# Editing a minibinder against a rubrerythrin family protein

The target is a rubrerythrin family protein from Planctomycetota.

Target sequence: MTYSADNVLQIAMQMERLGQILYESLAHRSDNEQITALAAKLVEEEKKHLWTFQRMYYSLSIDRCGPKMTEEQLTTAAGKFYKLILPSIGEVRRIALSEDTSRVLAMAMQMESDSIAFYLTMTASPGDASVIRNIVEEEKKHLAALRKLIY

Starting binder: MSFLDGYSEEEREESADRLMDFFKRKFRRANKENGLSREEKHEILSFFHEMFSPVFGKYADEFKDQLEELMD

Predicted starting complex, target first:
Amino acid sequence: MTYSADNVLQIAMQMERLGQILYESLAHRSDNEQITALAAKLVEEEKKHLWTFQRMYYSLSIDRCGPKMTEEQLTTAAGKFYKLILPSIGEVRRIALSEDTSRVLAMAMQMESDSIAFYLTMTASPGDASVIRNIVEEEKKHLAALRKLIY
Amino acid sequence: MSFLDGYSEEEREESADRLMDFFKRKFRRANKENGLSREEKHEILSFFHEMFSPVFGKYADEFKDQLEELMD
């Protein structure tokens, strides 16, 4: 079984979408300006990352005939794996609505850590490798900035 | 083709270790919280190993042994 770039990019896009939900929640917490300022900045960076992965996804799909993993294959073999590695959107939204800012920050830090680990595994064309590496370095900076807010 | 083709051997080993740690953490949590049947464990572990074997490179067998420990 060969893991297709389409499947990896779909996971990456979902990781960015889930992160955006958390940062949008943090950006609207009026009782901590350091958190809201950082979160507003991170929302924009996550949107840029999502756009970058979307561009890669559509470029790859146009250039290839027949994906290596169909939607049916994602529902069977890969679906169990994806449910293991990604929280559901419902779980993320429930935490994002929490009044406990520390819980939202903790989940955001976990999402950043998970993104770093996952993006390092992405297969891409040689031209895209440096773009993905730059995103990984930005995610590391996000995690460091979030840690400073907690400690 | 691997995103890792531009990395040194040391960077590749670090990425493989980081991926293994990430997956072990997620797998152990899922098993603890929801209970995974032996069949589900085997399916998930085989999928992970095959999907990410290019990341593991020459260490694929060593990482497969680590994955087998998760069957417990």
């Amino acid at each position: 079984m060969t893991y297709s770039a389409d499947n990896v990019l779909q996971i990456a896009m979902q990781m960015e979408r889930l992160g955006q939900i958390l940062y949008e929640s943090l950006a609207h917490r009026s009782d901590n300006e350091q958190i809201t300022a950082l979160a507003a900045k991170l929302v924009e960076e996550e949107k840029k990352h999502l756009w970058t992965f979307q561009r890669m996804y559509y470029s790859l799909s146009i250039d290839r005939c027949g994906p290596k993993m169909t939607e049916e294959q994602l529902t069977t073999a890969a679906g169990k794996f994806y449910k293991l590695i990604l929280p559901s959107i419902g779980e993320v939204r429930r935490i994002a609505l929490s009044e406990d800012t520390s819980r939202v920050l903790a989940m955001a830090m976990q999402m950043e850590s998970d993104s770093i680990a996952f993006y390092l595994t992405m297969t891409a064309s040689p031209g895209d490798a440096s773009v993905i590496r730059n995103i990984v370095e930005e995610e590391k900076k996000h995690l460091a900035a979030l840690r400073k807010l907690i400690y | 083709m691997s995103f890792l083709d531009g990395y040194s051997e040391e960077e590749r080993e670090e990425s493989a270790d980081r991926l293994m740690d990430f997956f072990k953490r997620k797998f152990r949590r899922a098993n603890k919280e929801n209970g995974l049947s032996r069949e589900e464990k085997h399916e998930i572990l085989s999928f992970f190993h095959e999907m990410f074997s290019p990341v593991f490179g020459k260490y694929a067998d060593e990482f497969k042994d680590q994955l087998e420990e998760l069957m417990d």

All structures and outcomes here are computed predictions, and none has been tested experimentally.

## 1. E43->Y/F47->V

In the binder's second helix, E43 forms a salt bridge with target K80, and F47 rests against target A77, A78 and F81. The mutant is less likely to bind, by the model, so the starting design remains the baseline. No reliable pose emerges. Losing a charge pair and shrinking a hydrophobic side chain could each contribute.

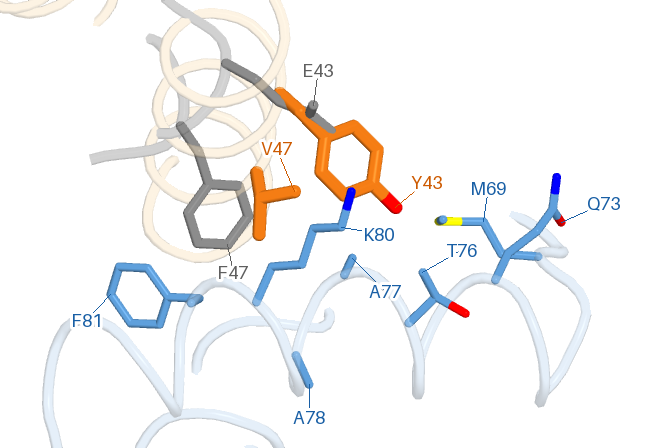
F47->V/E43->Y near target A77, A78, K80 and F81, with old side chains gray, new ones orange and target residues blue. The close-ups each come from a single predicted structure, whose polar contacts are dashed; the discussion ignores those that don't recur across predictions.

## 2. L4->F/F22->I/F27->I/E50->L

Binder L4, in the opening loop, grazes target L120. In the first helix, F22 contacts target I85, D114 and A117, and F27 contacts target L84, while E50 in the second has no consistent partner. Predicted affinity is much lower, and the baseline stands. The model cannot place this binder with confidence. Branched isoleucines may cover less surface than the rings did, though no edit is isolated.

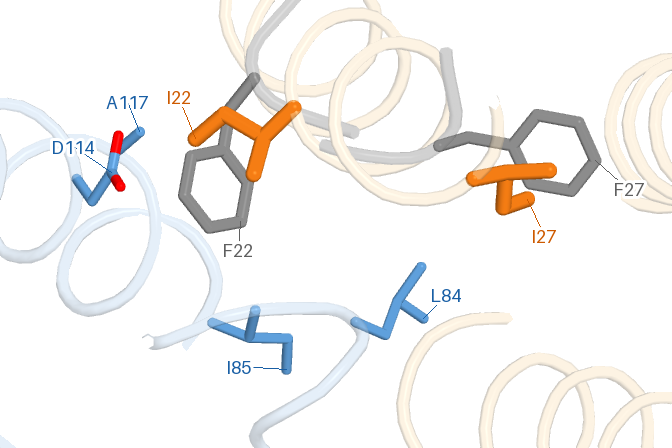
F22->I/F27->I beside target L84, I85, D114 and A117.

## 3. L4->V/R18->I

Binder L4 and the first helix's R18 each make only marginal contact with target L120. The pair is predicted to be advantageous and becomes the baseline.

V4 stays peripheral, but I18 settles against target I116, A117 and L120. The binder repositions, gaining a salt bridge from E14 to target K140 while its F23 leaves target F81 and L84. A nonpolar side chain probably suits the patch around target L120 better than charged arginine, although the valine may also help.

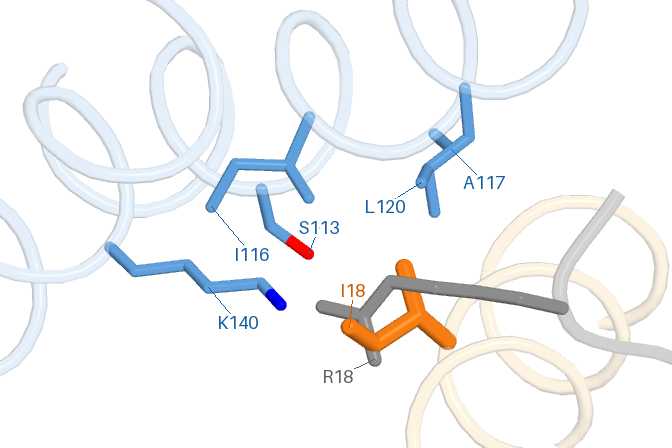
R18->I among target I116, A117, L120 and K140.

## 4. S15->A/F22->Y

Both positions lie in the binder's first helix, S15 against target L120 and F22 against target D114 and A117. The model finds this mutant far less likely to bind, and it is dropped. With no dependable pose, the cause is uncertain. Tyrosine's hydroxyl may be hard to bury, or the serine's may be missed.

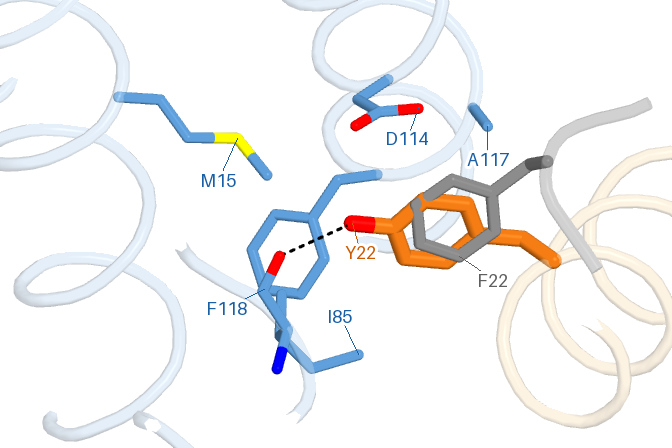
F22->Y near target I85, D114, A117 and F118.

## 5. I18->F/E50->Q

Binder I18 lies on target I116, A117 and L120, whereas E50 makes no lasting contact. Predicted affinity is higher, and both edits enter the baseline.

F18 keeps target I116 and reaches target K140 and L143, and Q50 brushes target M1 and T2. Binder F22 and K26 also regain target I85. The ring's longer reach may help, as may removing the charge at position 50.

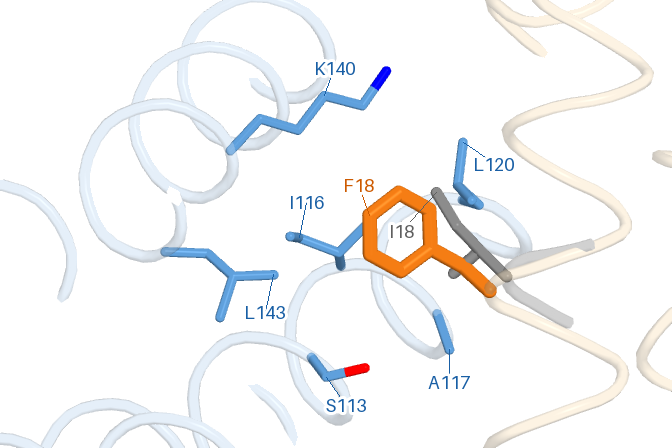
I18->F among target I116, A117, L120, K140 and L143.

## 6. A30->Y/N34->E

Late in the binder's first helix, A30 just reaches target L84, and N34 has no regular partner. These edits are predicted to be severely damaging and are discarded.

Y30 now leans on target L84, and E34 remains unengaged. However, binder F48 loses that same leucine, and binder K26 loses its hydrogen bond to the backbone of target I85. The bulky tyrosine may be crowding out more useful interactions.

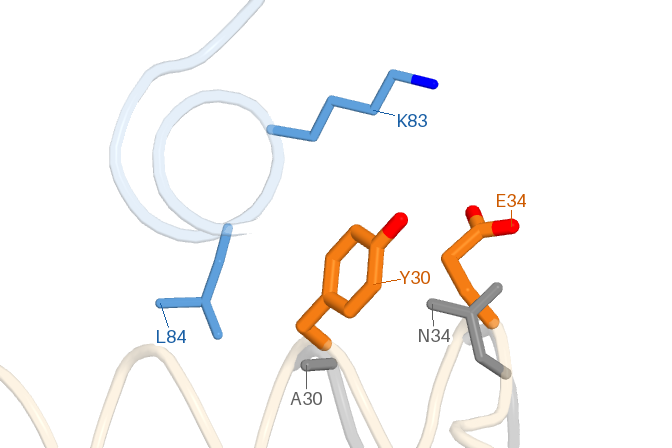
A30->Y/N34->E with target K83 and L84.

## 7. V4->F/F48->V

Binder V4 skims target L120, and F48 in the second helix contacts target L84. Predicted affinity falls steeply, leaving the baseline in place. The model finds no convincing arrangement. Valine may be too short to reach target L84, but both mutants carrying F4 have lacked a reliable pose, so either edit could be responsible.

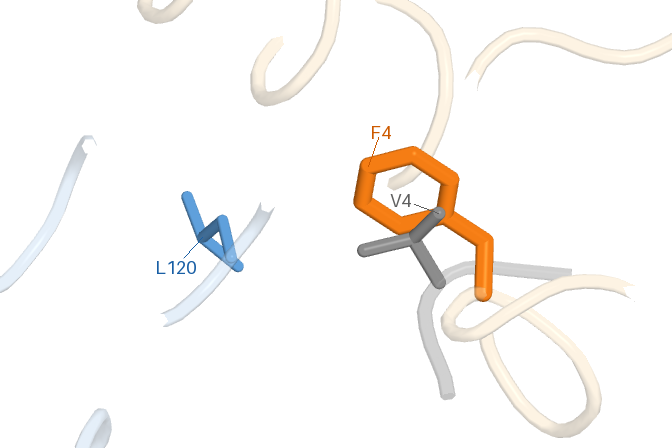
V4->F next to target L120.

## 8. Y7->F/R29->E

Y7, in the binder's opening loop, lies against target L120 and R133. R29, in its first helix, forms a salt bridge with target E91. By the model, the mutant is much less likely to bind, and neither edit is kept.

F7 retains the tyrosine's partners, while E29 loses the bridge, and binder V55 leaves target T121. Putting a negative charge near target E91 is the likelier problem, though a role for the missing hydroxyl cannot be excluded.

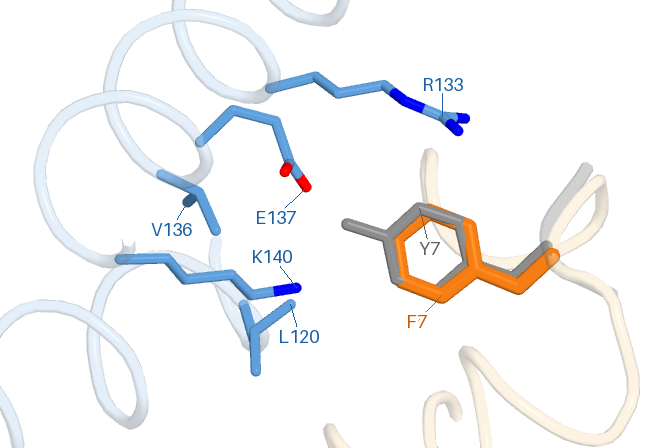
Y7->F near target L120, R133 and V136.

## 9. R25->H/A30->R

Along the binder's first helix, R25 pairs with target D114, and A30 lightly touches target L84. The combination is predicted to be highly damaging, so the baseline holds.

H25 has no stable partner, while R30 lies against target L84. Binder E14 and F18 lose target K140, and binder K26 slips off target I85. Histidine, shorter and mostly neutral, is probably a poor replacement in the salt bridge. A large residue at position 30 also accompanies a setback again.

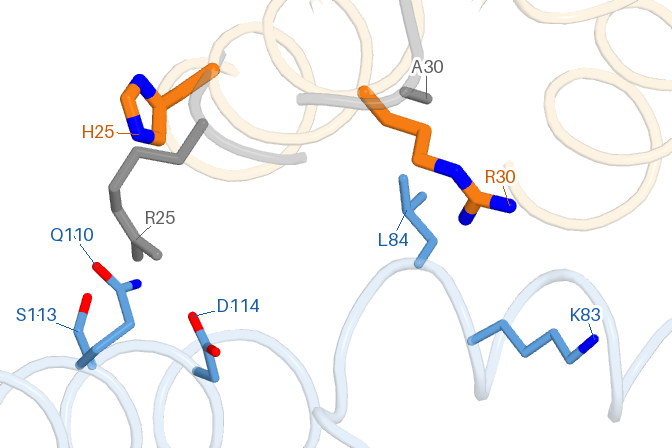
R25->H/A30->R with target K83, L84, Q110 and D114.

## 10. E11->F/K26->L

Binder E11, early in the first helix, grazes target R133. Further along, K26 contacts target L84 and I85, hydrogen-bonds to the I85 backbone and forms a salt bridge with target D114. The mutant has far lower predicted affinity and is set aside.

L26 contacts target F81, L84 and I85 but can make neither polar bond, and F11 only skims target E137 and K140. The binder moves, pulling its F3 away from target Y119, L120 and I132. The lysine's charged tip may help hold the helix in register.

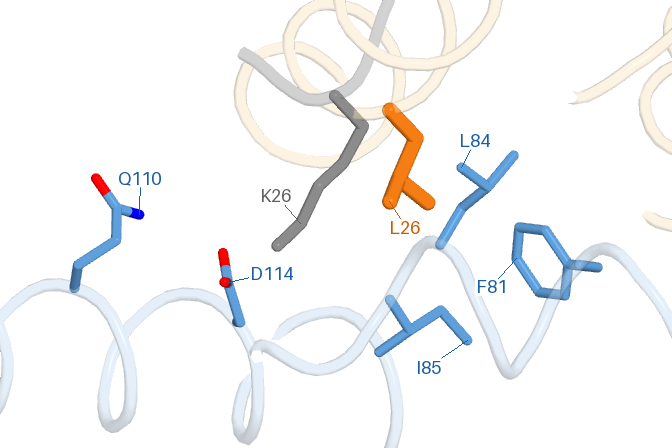
K26->L among target F81, L84, I85 and D114.

## 11. Y7->F/E11->Q/F47->A/M51->H

Binder Y7 contacts target L120 and R133, and E11 marginally touches the same arginine. In the second helix, F47 meets target Y3, F81 and I85, and M51 meets target T121. Binding is far less likely, by the model, and the baseline is unchanged. No trustworthy pose results. Alanine and polar histidine plausibly weaken the second helix's hydrophobic face, although the other edits may contribute.

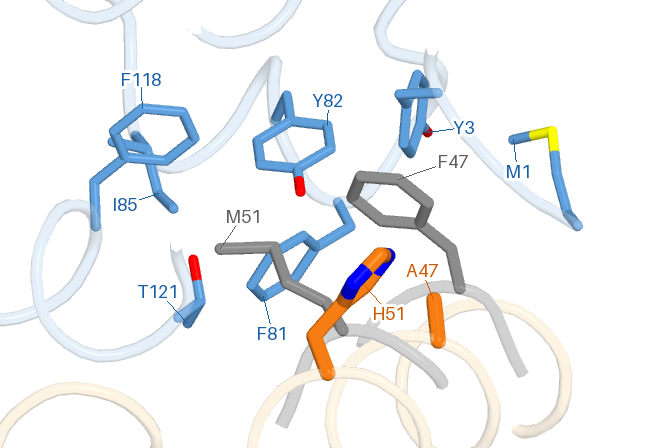
F47->A/M51->H near target Y3, F81, I85 and T121.

## 12. F18->I/K32->E/F47->L/V55->P

In the binder's first helix, F18 contacts target I116, K140 and L143, and K32 has no steady partner. Binder F47 lies on target Y3, F81 and I85, and V55, in the loop after the second helix, on target L120 and T121. The mutant is more likely to bind, by the model, and all four edits are carried forward.

I18 returns to target A117 and L120, L47 contacts target M1, Y3 and F81, P55 touches lightly, and E32 stays free. Binder L19 and F23 gain target T121, and M51 gains target F81, while binder E14 and E43 lose their salt bridges. Better hydrophobic fit may outweigh those losses, but no single edit can take the credit.

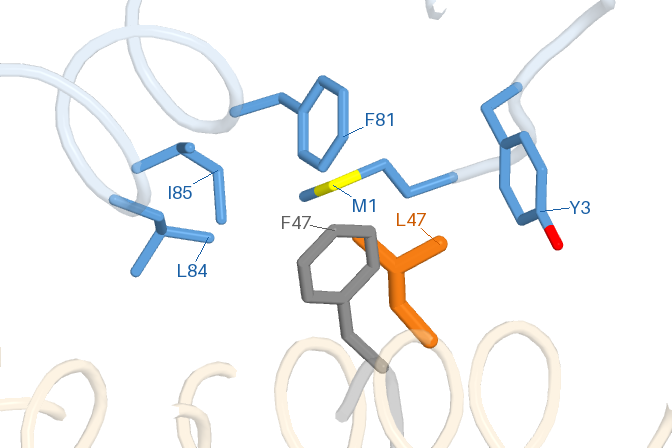
F47->L among target M1, Y3 and F81.

## 13. V4->L/S15->A/I18->R/L47->F

Binder V4 grazes target L120, S15 rests on it, and I18 spans it and target A117. Binder L47 contacts target M1, Y3 and F81. Predicted affinity is sharply lower, and the edits are rejected.

L4 and A15 behave like their predecessors, but R18 reaches only target I116, and F47 only target F81. Binder M1 also loses its backbone hydrogen bond to target A124. The result fits a preference for a nonpolar position 18, without isolating it.

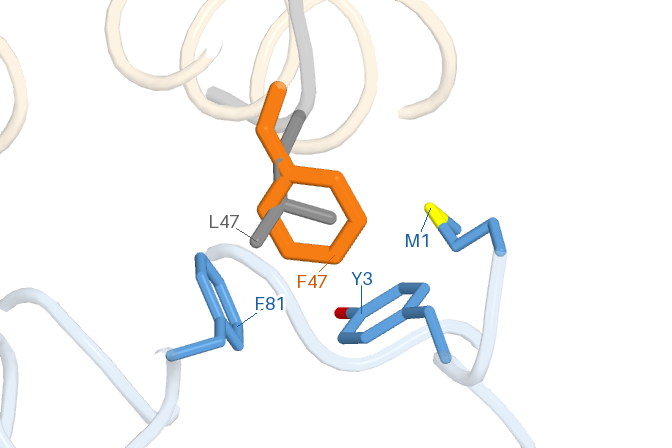
L47->F beside target M1, Y3 and F81.

## 14. M1->K/E69->A

Binder M1 shares a backbone hydrogen bond with target A124 and lies against target P126 and A129. E69, in the binder's third helix, makes no sustained contact. The pair is predicted to be tolerated, with essentially no change, so the baseline stays.

K1 keeps the hydrogen bond, which needs no particular side chain, but loses the nonpolar contacts. Salt bridges from binder E11 to target R133 and binder E43 to target K80 may compensate.

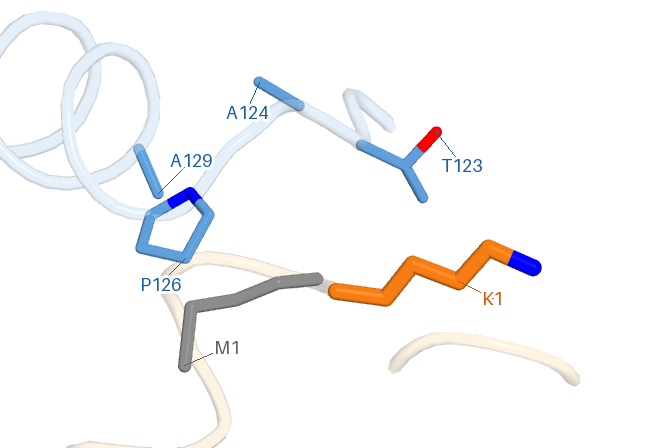
M1->K near target A124, P126 and A129.

## 15. E40->D/P55->L

E40, in the binder's second helix, has no consistent partner, and its loop residue P55 brushes target L120 and T121. The model rates this mutant much less likely to bind, and it is not retained.

Neither new residue engages the target. The binder shifts, and its F48 gains target F81, but its M1 loses target A124 and P126, and its F3 loses target Y119. Proline may help shape the loop, or aspartate may weaken the helix.

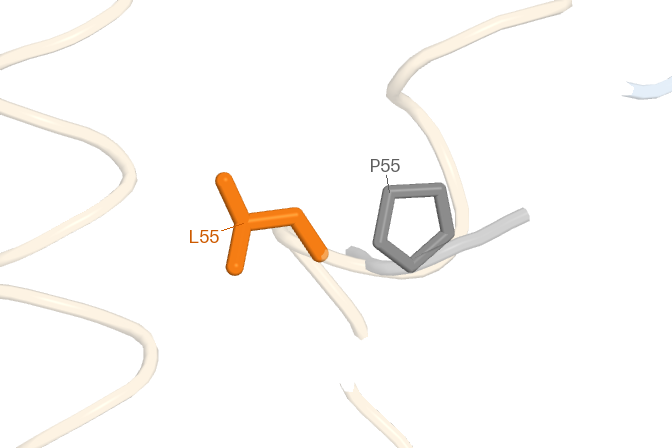
P55->L with the old binder overlaid on the new pose and no target residue close enough to draw.

## 16. M1->K/S15->G

Binder M1 hydrogen-bonds through its backbone to target A124 and contacts target P126 and A129, while binder S15 sits against target L120. The edits are predicted to be very damaging, and the baseline persists.

K1 only grazes target A124, G15 hardly reaches target L120, and binder F23 loses target T121. Since K1 was tolerated earlier, suspicion falls on glycine, which removes a side chain and tends to destabilize helices.

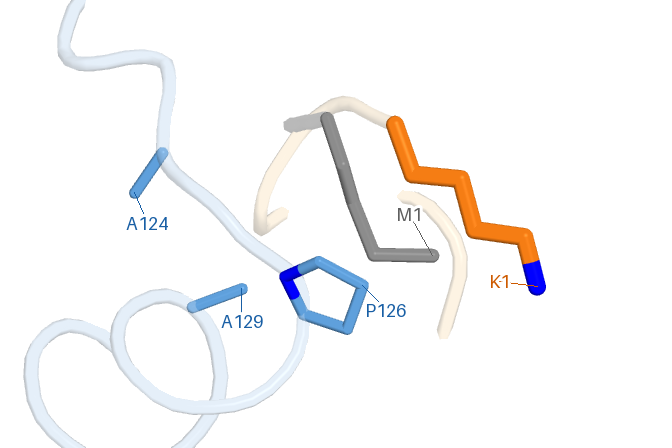
M1->K with target A124, P126 and A129.

## 17. M1->K/D5->A

Binder M1 again starts in contact with target A124, P126 and A129. D5, in the same loop, has no lasting target partner. Predicted affinity drops greatly, and the edits are not adopted.

K1 keeps only the backbone bond, and A5 stays unengaged. Binder F23 loses target T121, and binder E43 loses target M1. The contacts do not readily explain so large a drop, but it cautions against treating K1 as harmless or blaming glycine alone in mutant 16.

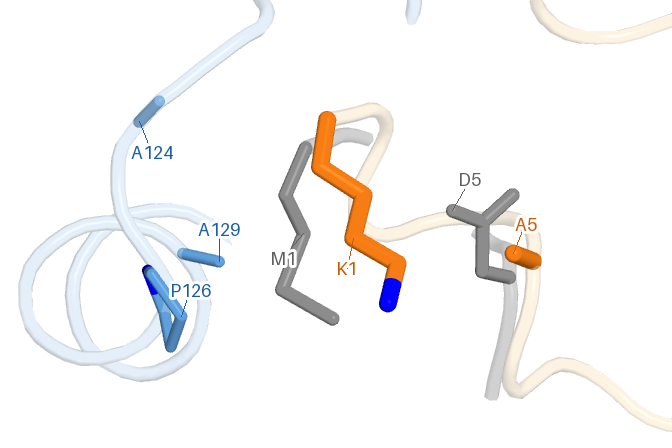
M1->K/D5->A near target A124, P126 and A129.

## The resulting design

Mutant 12 is the best overall, with a confidently modelled interface and much higher predicted affinity than the start. Its net edits are L4->V/R18->I/K32->E/F47->L/E50->Q/V55->P.

Final binder: MSFVDGYSEEEREESADILMDFFKRKFRRANEENGLSREEKHEILSLFHQMFSPPFGKYADEFKDQLEELMD

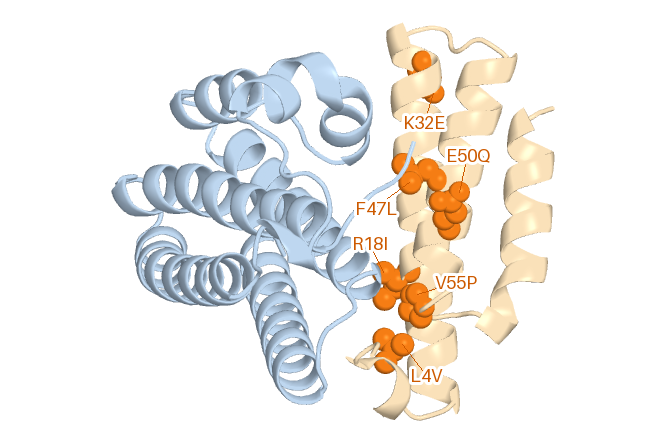
The whole final complex, with the target pale blue, the binder pale orange and side chains that differ from the start as orange spheres.

## What this target wants

The predictions favor a broad hydrophobic face, though edits were always combined and individual preferences remain inferences. Binder I18, L19, F22 and F23 cover the target helix bearing A117, F118, L120 and T121, and either isoleucine or phenylalanine can serve at position 18. Binder I44, L47, F48 and M51 supply sizeable nonpolar side chains to the region around target Y3, F81 and L84. In the opening loop, binder M1 meets target A124 and P126, and aromatic F3 lies among target Y119, L120, I132 and V136.

The model also favors long, positive side chains at binder positions 25 and 26, facing target D114, with K26 bonding to the backbone of target I85. Serine at binder position 15 and proline at 55 appear worth keeping.

The predictions argue against arginine at binder position 18, a negative charge at 29, bulk at 30, phenylalanine at 4, replacing F22, and shrinking 47 or 48 to valine or smaller. Even positions with no steady target contact cannot be assumed free to change.